Ranking minibinder variants against a SunI-like protein

The target is the sublancin immunity protein SunI-like PH domain-containing protein from Oceanobacillus.

Target sequence: MFDVKVIKEEDKIVIKWQLQKIKIPISEIMDVTNDESYAGEDKTANRIGYPYGTTDRIHIKTIKSNYIIYTSIGSVKEKILAFIENQH

Starting minibinder: QNYEFLDDDDDDEKIQKKINDLNKIWNKLIDKVADKYPGDDKKRDKEVFKLDKIRLKINFIIFLTFLANQ

Folding the sequences together gives this model.
């Protein structure tokens, strides 16, 4: 199965998919939302995962770059939000 | 071992850059498919799957090159 994996390392969210690994400092995250479009509305975003056969598109806005995560794991957005809330 | 050491390696960063640069090309092709078949996610999936078969072959070559350089 080639779905994304999301974990927390100290002050960063780490997103892994196949050979790709992205680290996002939690302090840089401005917003986490669902995207309803097939490929994602933000064409400038860095995309992680593949759109076919997946149900969710999660857009992460940061002060540096934006990201879109394609996943079939329905709890990924809530997991990311929980990691942000536990930054203290 | 742990993934954190591999992430700090210069070779790991070089491989990530290659993967990310190629993903930008694939993302443009995926956007063209999405625009061609508005509202038809089944057709979009079928066409993106065809692109993904090519992408997997190219990623396999990149992966073999990485192993050969280890």
């Amino acid at each position: 199965m080639f779905d994304v994996k999301v974990i927390k390392e100290e002050d960063k969210i780490v997103i892994k998919w196949q050979l790709q690994k992205i680290k996002i400092p939690i302090s840089e995250i401005m917003d986490v939302t669902n995207d309803e479009s097939y490929a994602g509305e933000d064409k400038t975003a860095n995309r992680i995962g593949y759109p076919y056969g997946t149900t969710d598109r999660i857009h992460i806005k940061t002060i540096k770059s934006n990201y879109i995560i394609y996943t079939s794991i329905g709890s990924v957005k809530e997991k990311i939000l929980a990691f942000i809330e536990n930054q203290h | 071992q742990n993934y954190e050491f591999l992430d700090d390696d210069d070779d790991d960063e070089k491989i990530q850059k290659k993967i990310n640069d190629l993903n930008k090309i694939w993302n443009k092709l995926i956007d063209k498919v999405a625009d061609k078949y508005p509202g038809d996610d089944k057709k979009r999936d079928k066409e993106v799957f065809k692109l993904d078969k090519i992408r997997l072959k190219i990623n396999f070559i990149i992966f073999l090159t990485f192993l050969a350089n280890q």

Every structure and binding effect described here is a computed prediction, and none has been measured.

The first design carries F49W, in the binder's second helix, and is predicted to be tolerated. Phe49 rests against target Tyr52, whereas the larger tryptophan meets target Met1 and Tyr50 in a shifted pose. Contacts are traded for no net benefit, so the starting sequence remains the working design.

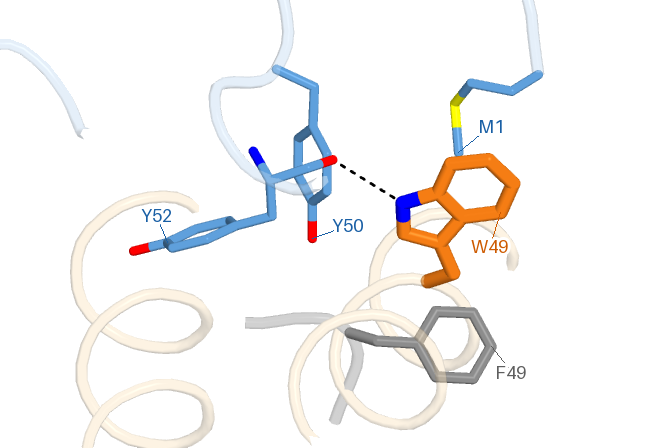
F49W is shown with the old side chain in gray, the new one in orange, and target Met1, Tyr50 and Tyr52 in blue. Throughout, dashed lines are the polar contacts of just the one model drawn; the discussion ignores those that don't recur across predictions.

D45F, a turn earlier, performs about the same in silico. Asp45 hydrogen-bonds to target Tyr38 and lies against Tyr52, while phenylalanine contacts target Met1 and Gly53. New hydrogen bonds elsewhere may offset the lost one. The mutation is not kept.

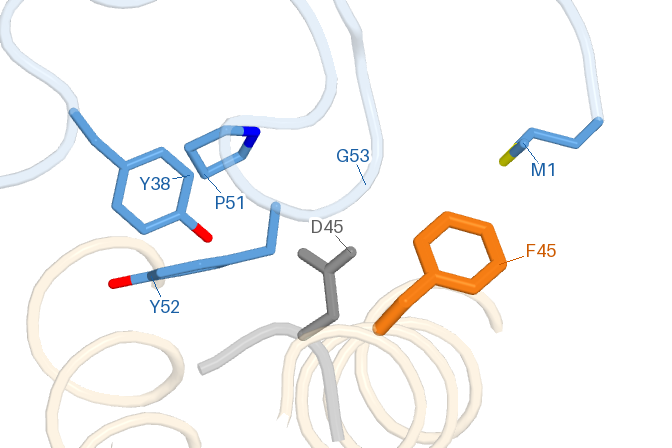
D45F appears with target Met1, Tyr38, Tyr52 and Gly53.

D7E, in the binder's N-terminal loop, is expected to help and joins the working design. Neither acidic side chain holds a steady contact with the target, so the contacts leave the gain unexplained.

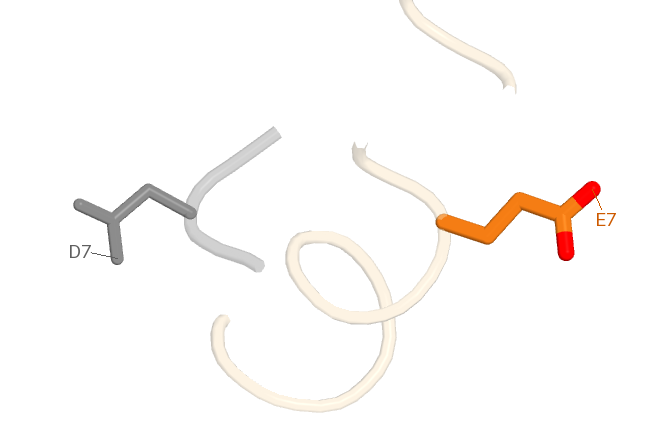
D7E is shown with the old binder laid onto the new pose and no target residue near enough to draw.

N27Q+F63M underperforms in silico and is dropped. Asn27, in the first helix, sits against target Arg47, and Phe63, in the second, against target Leu19. The variant cannot be placed reliably, and neither mutation can be blamed alone.

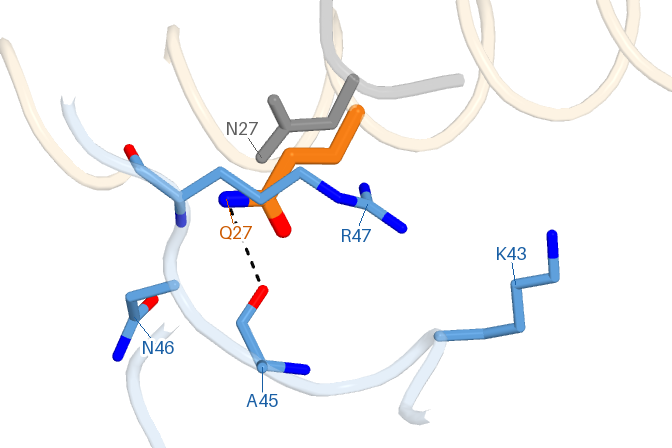
N27Q is drawn with target Lys43, Ala45, Asn46 and Arg47.

D45L+L51D, in the second helix, is predicted to be severely damaging. Leucine cannot reproduce the side-chain hydrogen bonds from Asp45 to target Tyr38 and the Gly53 backbone, and aspartate puts a charge where Leu51 grazes target Tyr50. The earlier tolerance of D45F casts suspicion on L51D, but the pose is uncertain and that mutation is never tested alone.

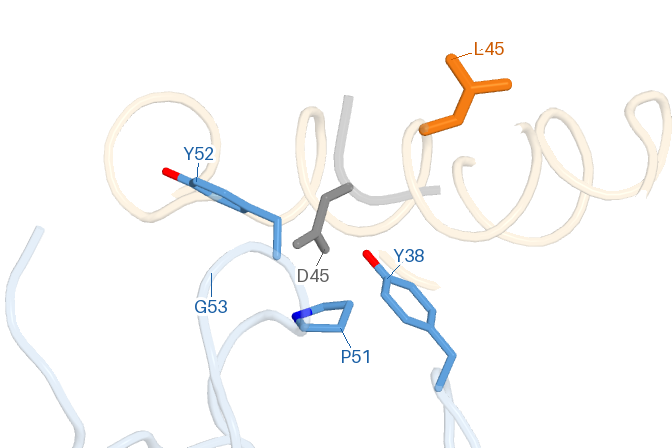
D45L is laid onto the earlier design's pose, beside target Tyr38, Pro51, Tyr52 and Gly53.

D31Y, in the first helix, is expected to hurt. Asp31 forms salt bridges with target Lys43 and Arg47, which neutral tyrosine cannot replace. Lost charge pairing is a plausible cause, although the variant has no dependable pose.

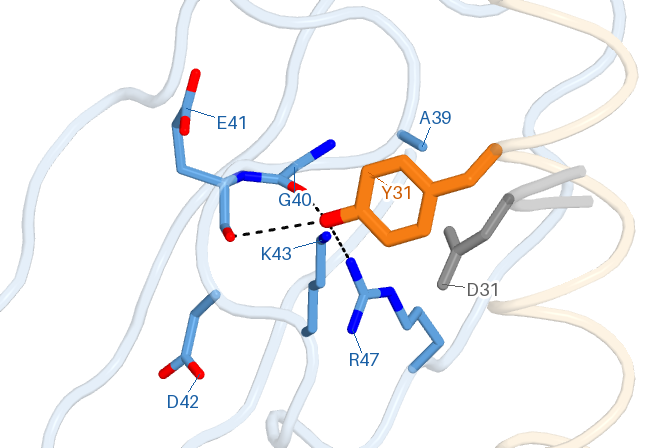
D31Y appears with target Asp42, Lys43, Arg47 and their neighbors.

With I15F, also in the first helix, the binder outperforms the working design in silico. Ile15 has no lasting target contact, but the larger ring reaches target Leu19. Binder Phe5 also settles against target Lys16, Leu19 and Lys21, suggesting better burial of the hydrophobic leucine. I15F is carried forward with D7E.

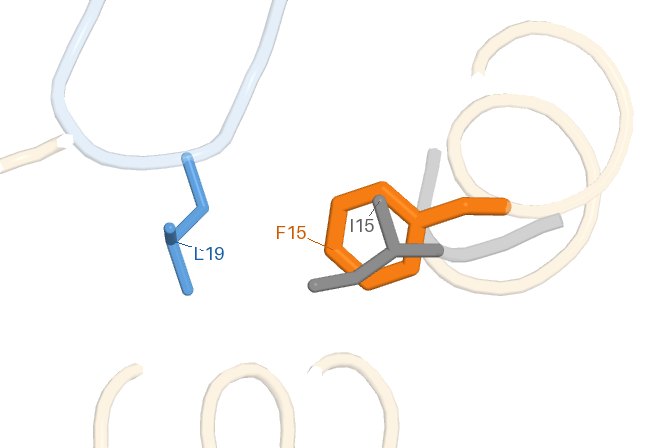
I15F is shown beside target Leu19.

I30K is predicted to be highly damaging. Ile30, in the first helix, lies against target Tyr50 and Pro51. These rings probably suit a nonpolar neighbor better than a charged lysine, which is costly to bury, though no reliable pose is available to confirm this.

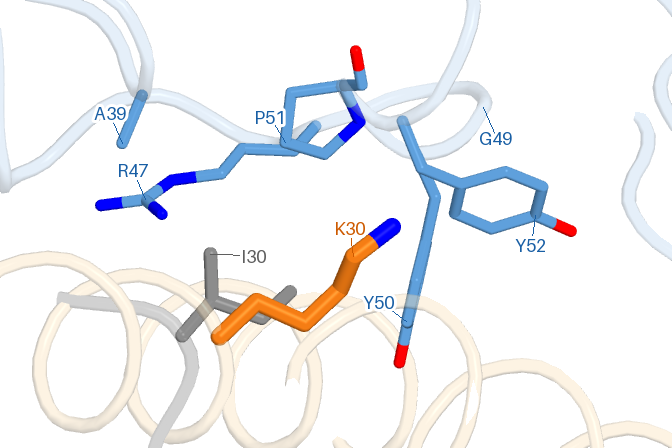
I30K is laid onto the earlier design's pose, near target Arg47, Tyr50, Pro51 and Tyr52.

R44I, in the second helix, underperforms by a wide margin in silico. Arg44 leans on target Tyr38, while isoleucine only brushes target Tyr52, and binder Phe5 loses its contacts too. A short, branched side chain may lack the reach that lets arginine lie against Tyr38.

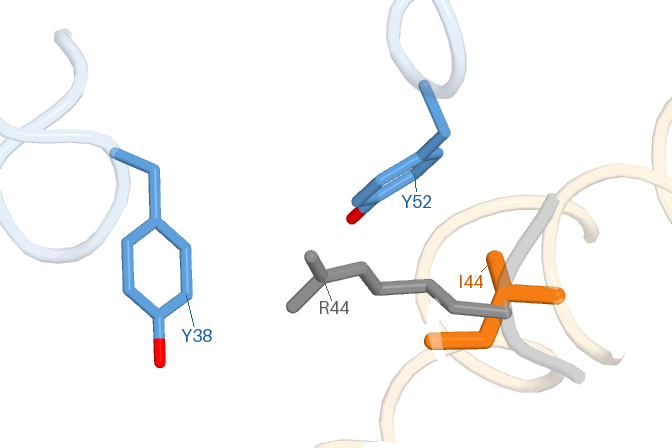
R44I is drawn with target Tyr38 and Tyr52.

D31Y returns, now alongside Phe15, and is expected to hurt considerably. Tyr31 contacts target Lys43 and Arg47, hydrogen-bonding to Arg47 and to the backbone of Asp42 and Lys43. However, the salt bridges are gone, and binder Phe5 and Trp26 lose packing. Hydrogen bonds appear to be a poor substitute for negative charge at this basic patch.

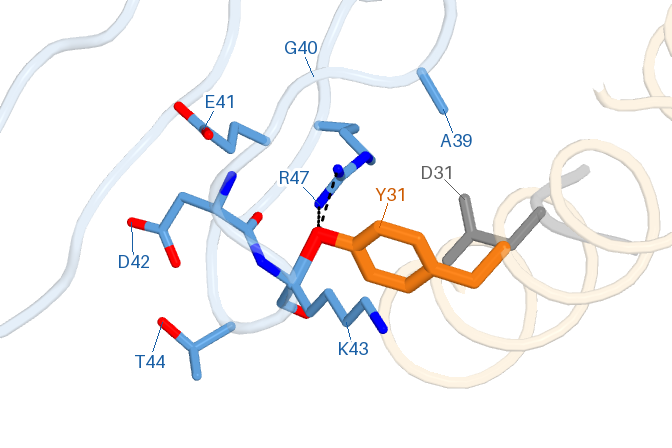
D31Y is shown among target Asp42, Lys43, Thr44 and Arg47.

D45E+F63Y, both in the second helix, is predicted to be damaging. The longer glutamate loses the hydrogen bonds to target Tyr38 and Gly53 and only skims the latter, while Tyr63 scarcely reaches target Leu19, the partner of Phe63. The pose shifts, and this design alone cannot separate the two effects.

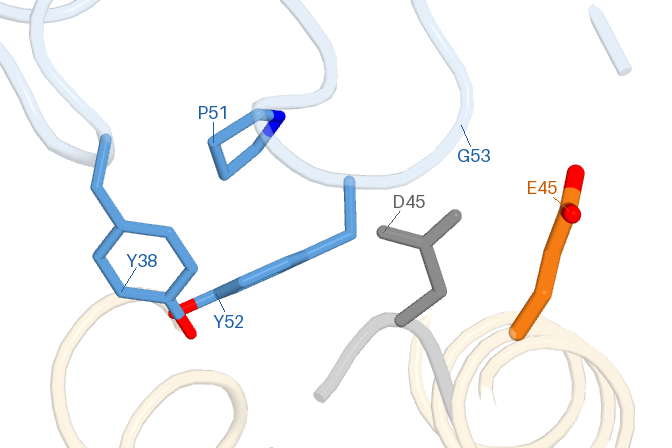
D45E appears with target Tyr38, Pro51, Tyr52 and Gly53.

F63Y by itself also underperforms in silico, so it could account for the previous result. Contact with target Leu19 again fades as the pose shifts, and new salt bridges from binder Asp11 to target Lys21 and Lys23 do not compensate. The added hydroxyl may be unwelcome beside a hydrophobic leucine.

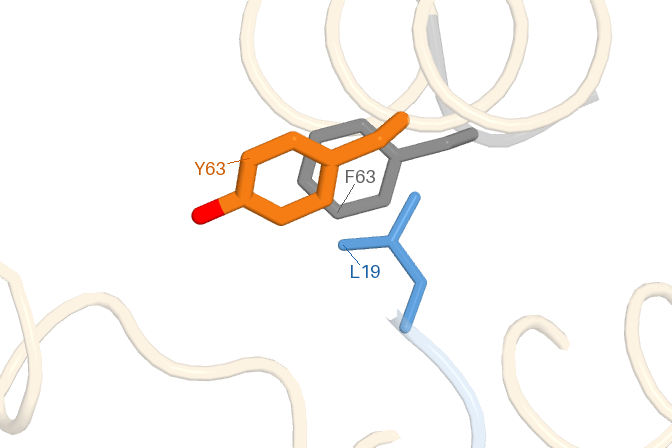
F63Y is drawn next to target Leu19.

Q16D, in the first helix, is expected to hurt badly. Gln16 hydrogen-bonds to the backbone of target Leu19 and Lys21 and rests along the strand at Gln20 and Lys21. Aspartate gains a salt bridge to Lys21, but the backbone bonds vanish and the pose moves. Glutamine's length and its amide, which both donates and accepts hydrogen bonds, probably matter more here than charge.

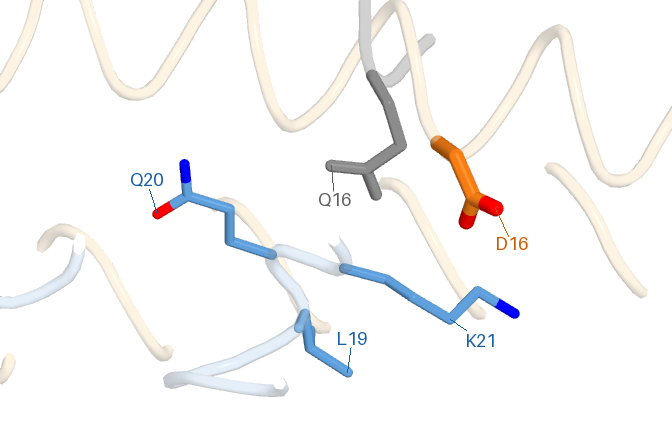
Q16D is shown with target Leu19, Gln20 and Lys21.

R44L falls far below the working design in silico. Leucine settles against target Tyr52 instead of Tyr38, and binder Trp26 and Ile30 lose hold of target Tyr50. As with isoleucine, hydrophobic bulk seems unable to replace arginine's long, charged side chain.

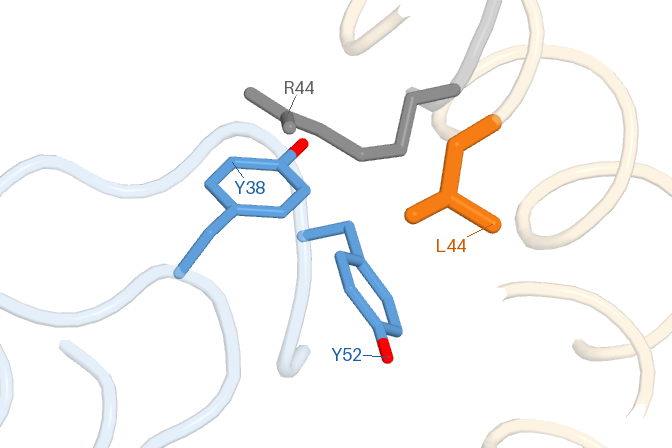
R44L appears beside target Tyr38 and Tyr52.

R55A, in the second helix, is predicted to be damaging. Arg55 both hydrogen-bonds to target Tyr50 and lies against it, whereas alanine appears too short to maintain any contact. Binder Phe5 also disengages. The working design still carries only D7E+I15F.

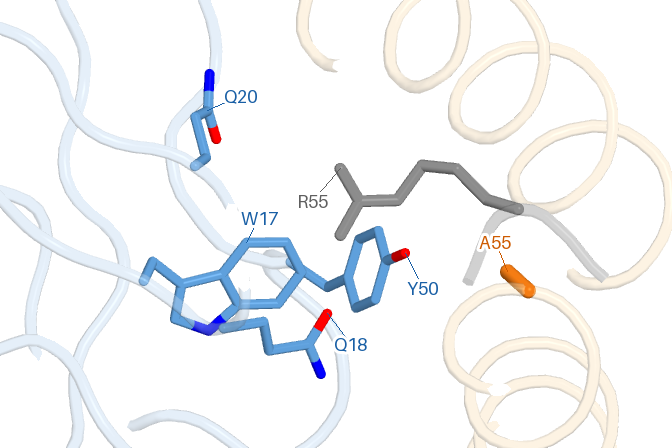
R55A is drawn with target Trp17, Gln18, Gln20 and Tyr50.

D10I+I30V is predicted to be strongly advantageous, and both mutations enter the working design. In the binder's loop, Asp10 has no stable partner and Ile10 only grazes target Lys21. The smaller Val30 contacts target Tyr52 in place of Tyr50 and Pro51. The pose shifts, bringing binder Leu6 against target Phe2, Gln18 and Leu19. This new seating may explain the gain, but neither mutation can take sole credit.

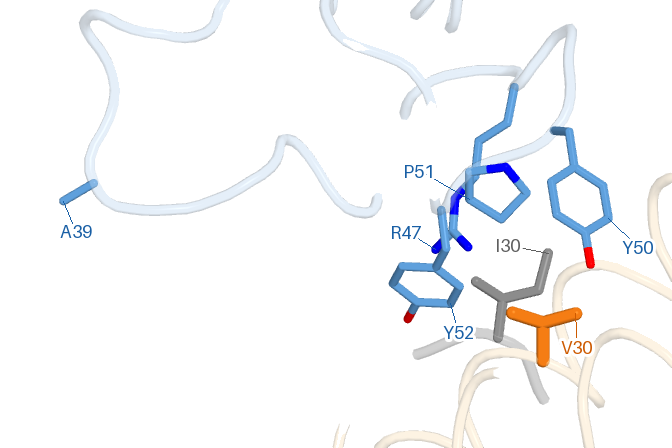
I30V is shown with target Arg47, Tyr50, Pro51 and Tyr52.

N20Q+W26F, in the first helix, underperforms in silico and is set aside. Binder Asn20 hydrogen-bonds to target Gln20, while its longer replacement merely brushes target Ile22. Binder Trp26 covers target Tyr50 and Pro51, while the smaller phenylalanine hardly reaches Tyr50. Either loss could be responsible.

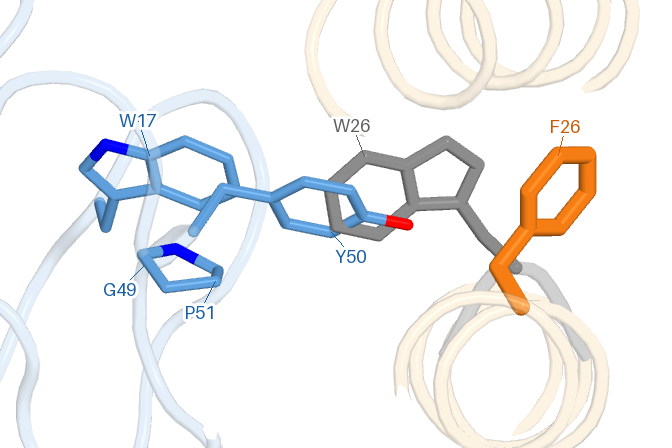
W26F appears with target Trp17, Gly49, Tyr50 and Pro51.

Q16S is expected to hurt greatly. Serine keeps none of the contacts of Gln16, including the backbone hydrogen bonds to target Leu19 and Lys21. The pose shifts, and binder Phe5 and Leu6 lose packing. Like aspartate, serine seems too short to hold the target's strand.

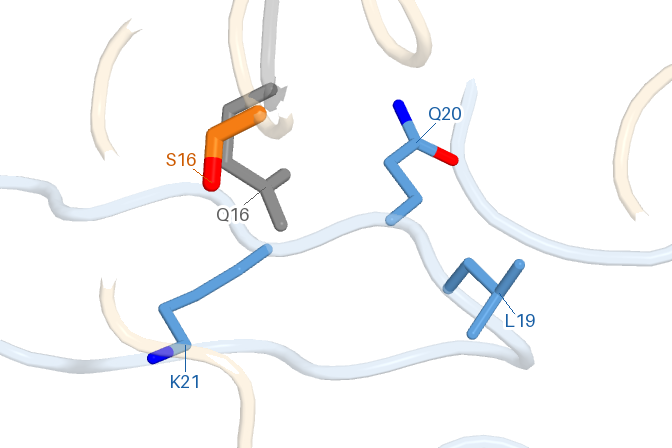
Q16S is drawn beside target Leu19, Gln20 and Lys21.

N27T underperforms sharply in silico. Both side chains rest against target Arg47, and binder Phe63 even regains contact with target Leu19, so the contacts do not explain the drop. Threonine's branching near the backbone may suit the first helix poorly.

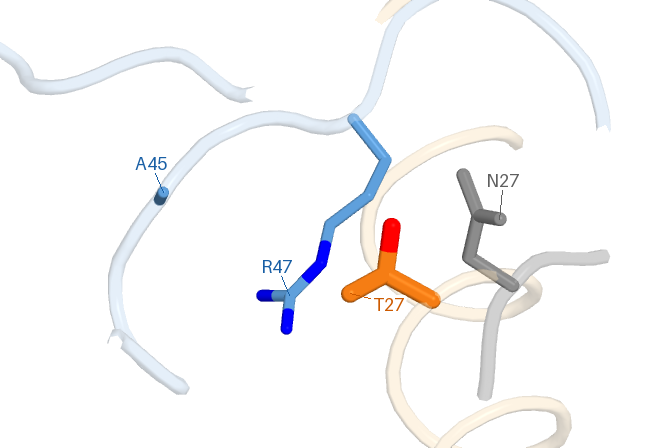
N27T is shown with target Ala45 and Arg47.

The best design overall carries D7E+D10I+I15F+I30V. It far outperforms the starting design in silico, and its interface is predicted with confidence.

Final minibinder: QNYEFLEDDIDDEKFQKKINDLNKIWNKLVDKVADKYPGDDKKRDKEVFKLDKIRLKINFIIFLTFLANQ

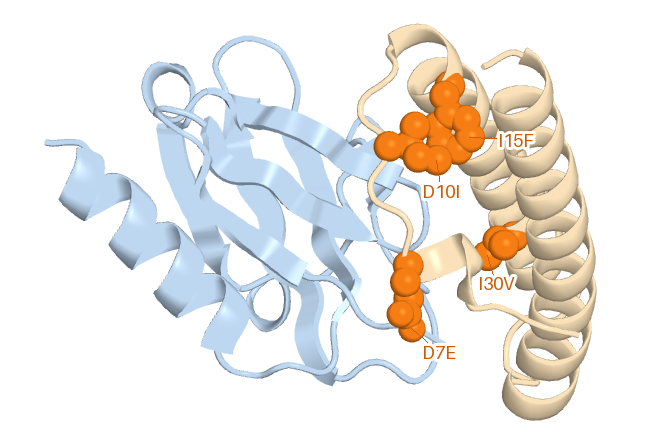
The final complex shows the target in pale blue, the binder in pale orange, and the side chains that differ from the start as orange spheres.

The predictions favor a binder that holds the target's Leu19 to Lys21 segment with both hydrogen bonds and hydrophobic cover. Binder Gln16 supplies the amide for the backbone, Asn20 and Asn23 bond to target Gln20, and binder Phe15 surrounds target Leu19 with help from Phe5, Leu6 and Ile19. Nearby, the binder's acidic Asp9 and Asp11 pair with target lysines.

At the target's Tyr50 to Tyr52 loop, the favored design presents a broad aromatic at 26, compact nonpolar side chains at 30 and 48, and arginine at 44. It also keeps Arg55, which ends up against target Trp17 and Gln18, and faces target Arg47 with Asn27 and a negative charge at 31.

The predictions argue against shortening Gln16 or Arg55, replacing Arg44 with an aliphatic residue, and placing threonine at 27, lysine at 30, or tyrosine at 31 or 63.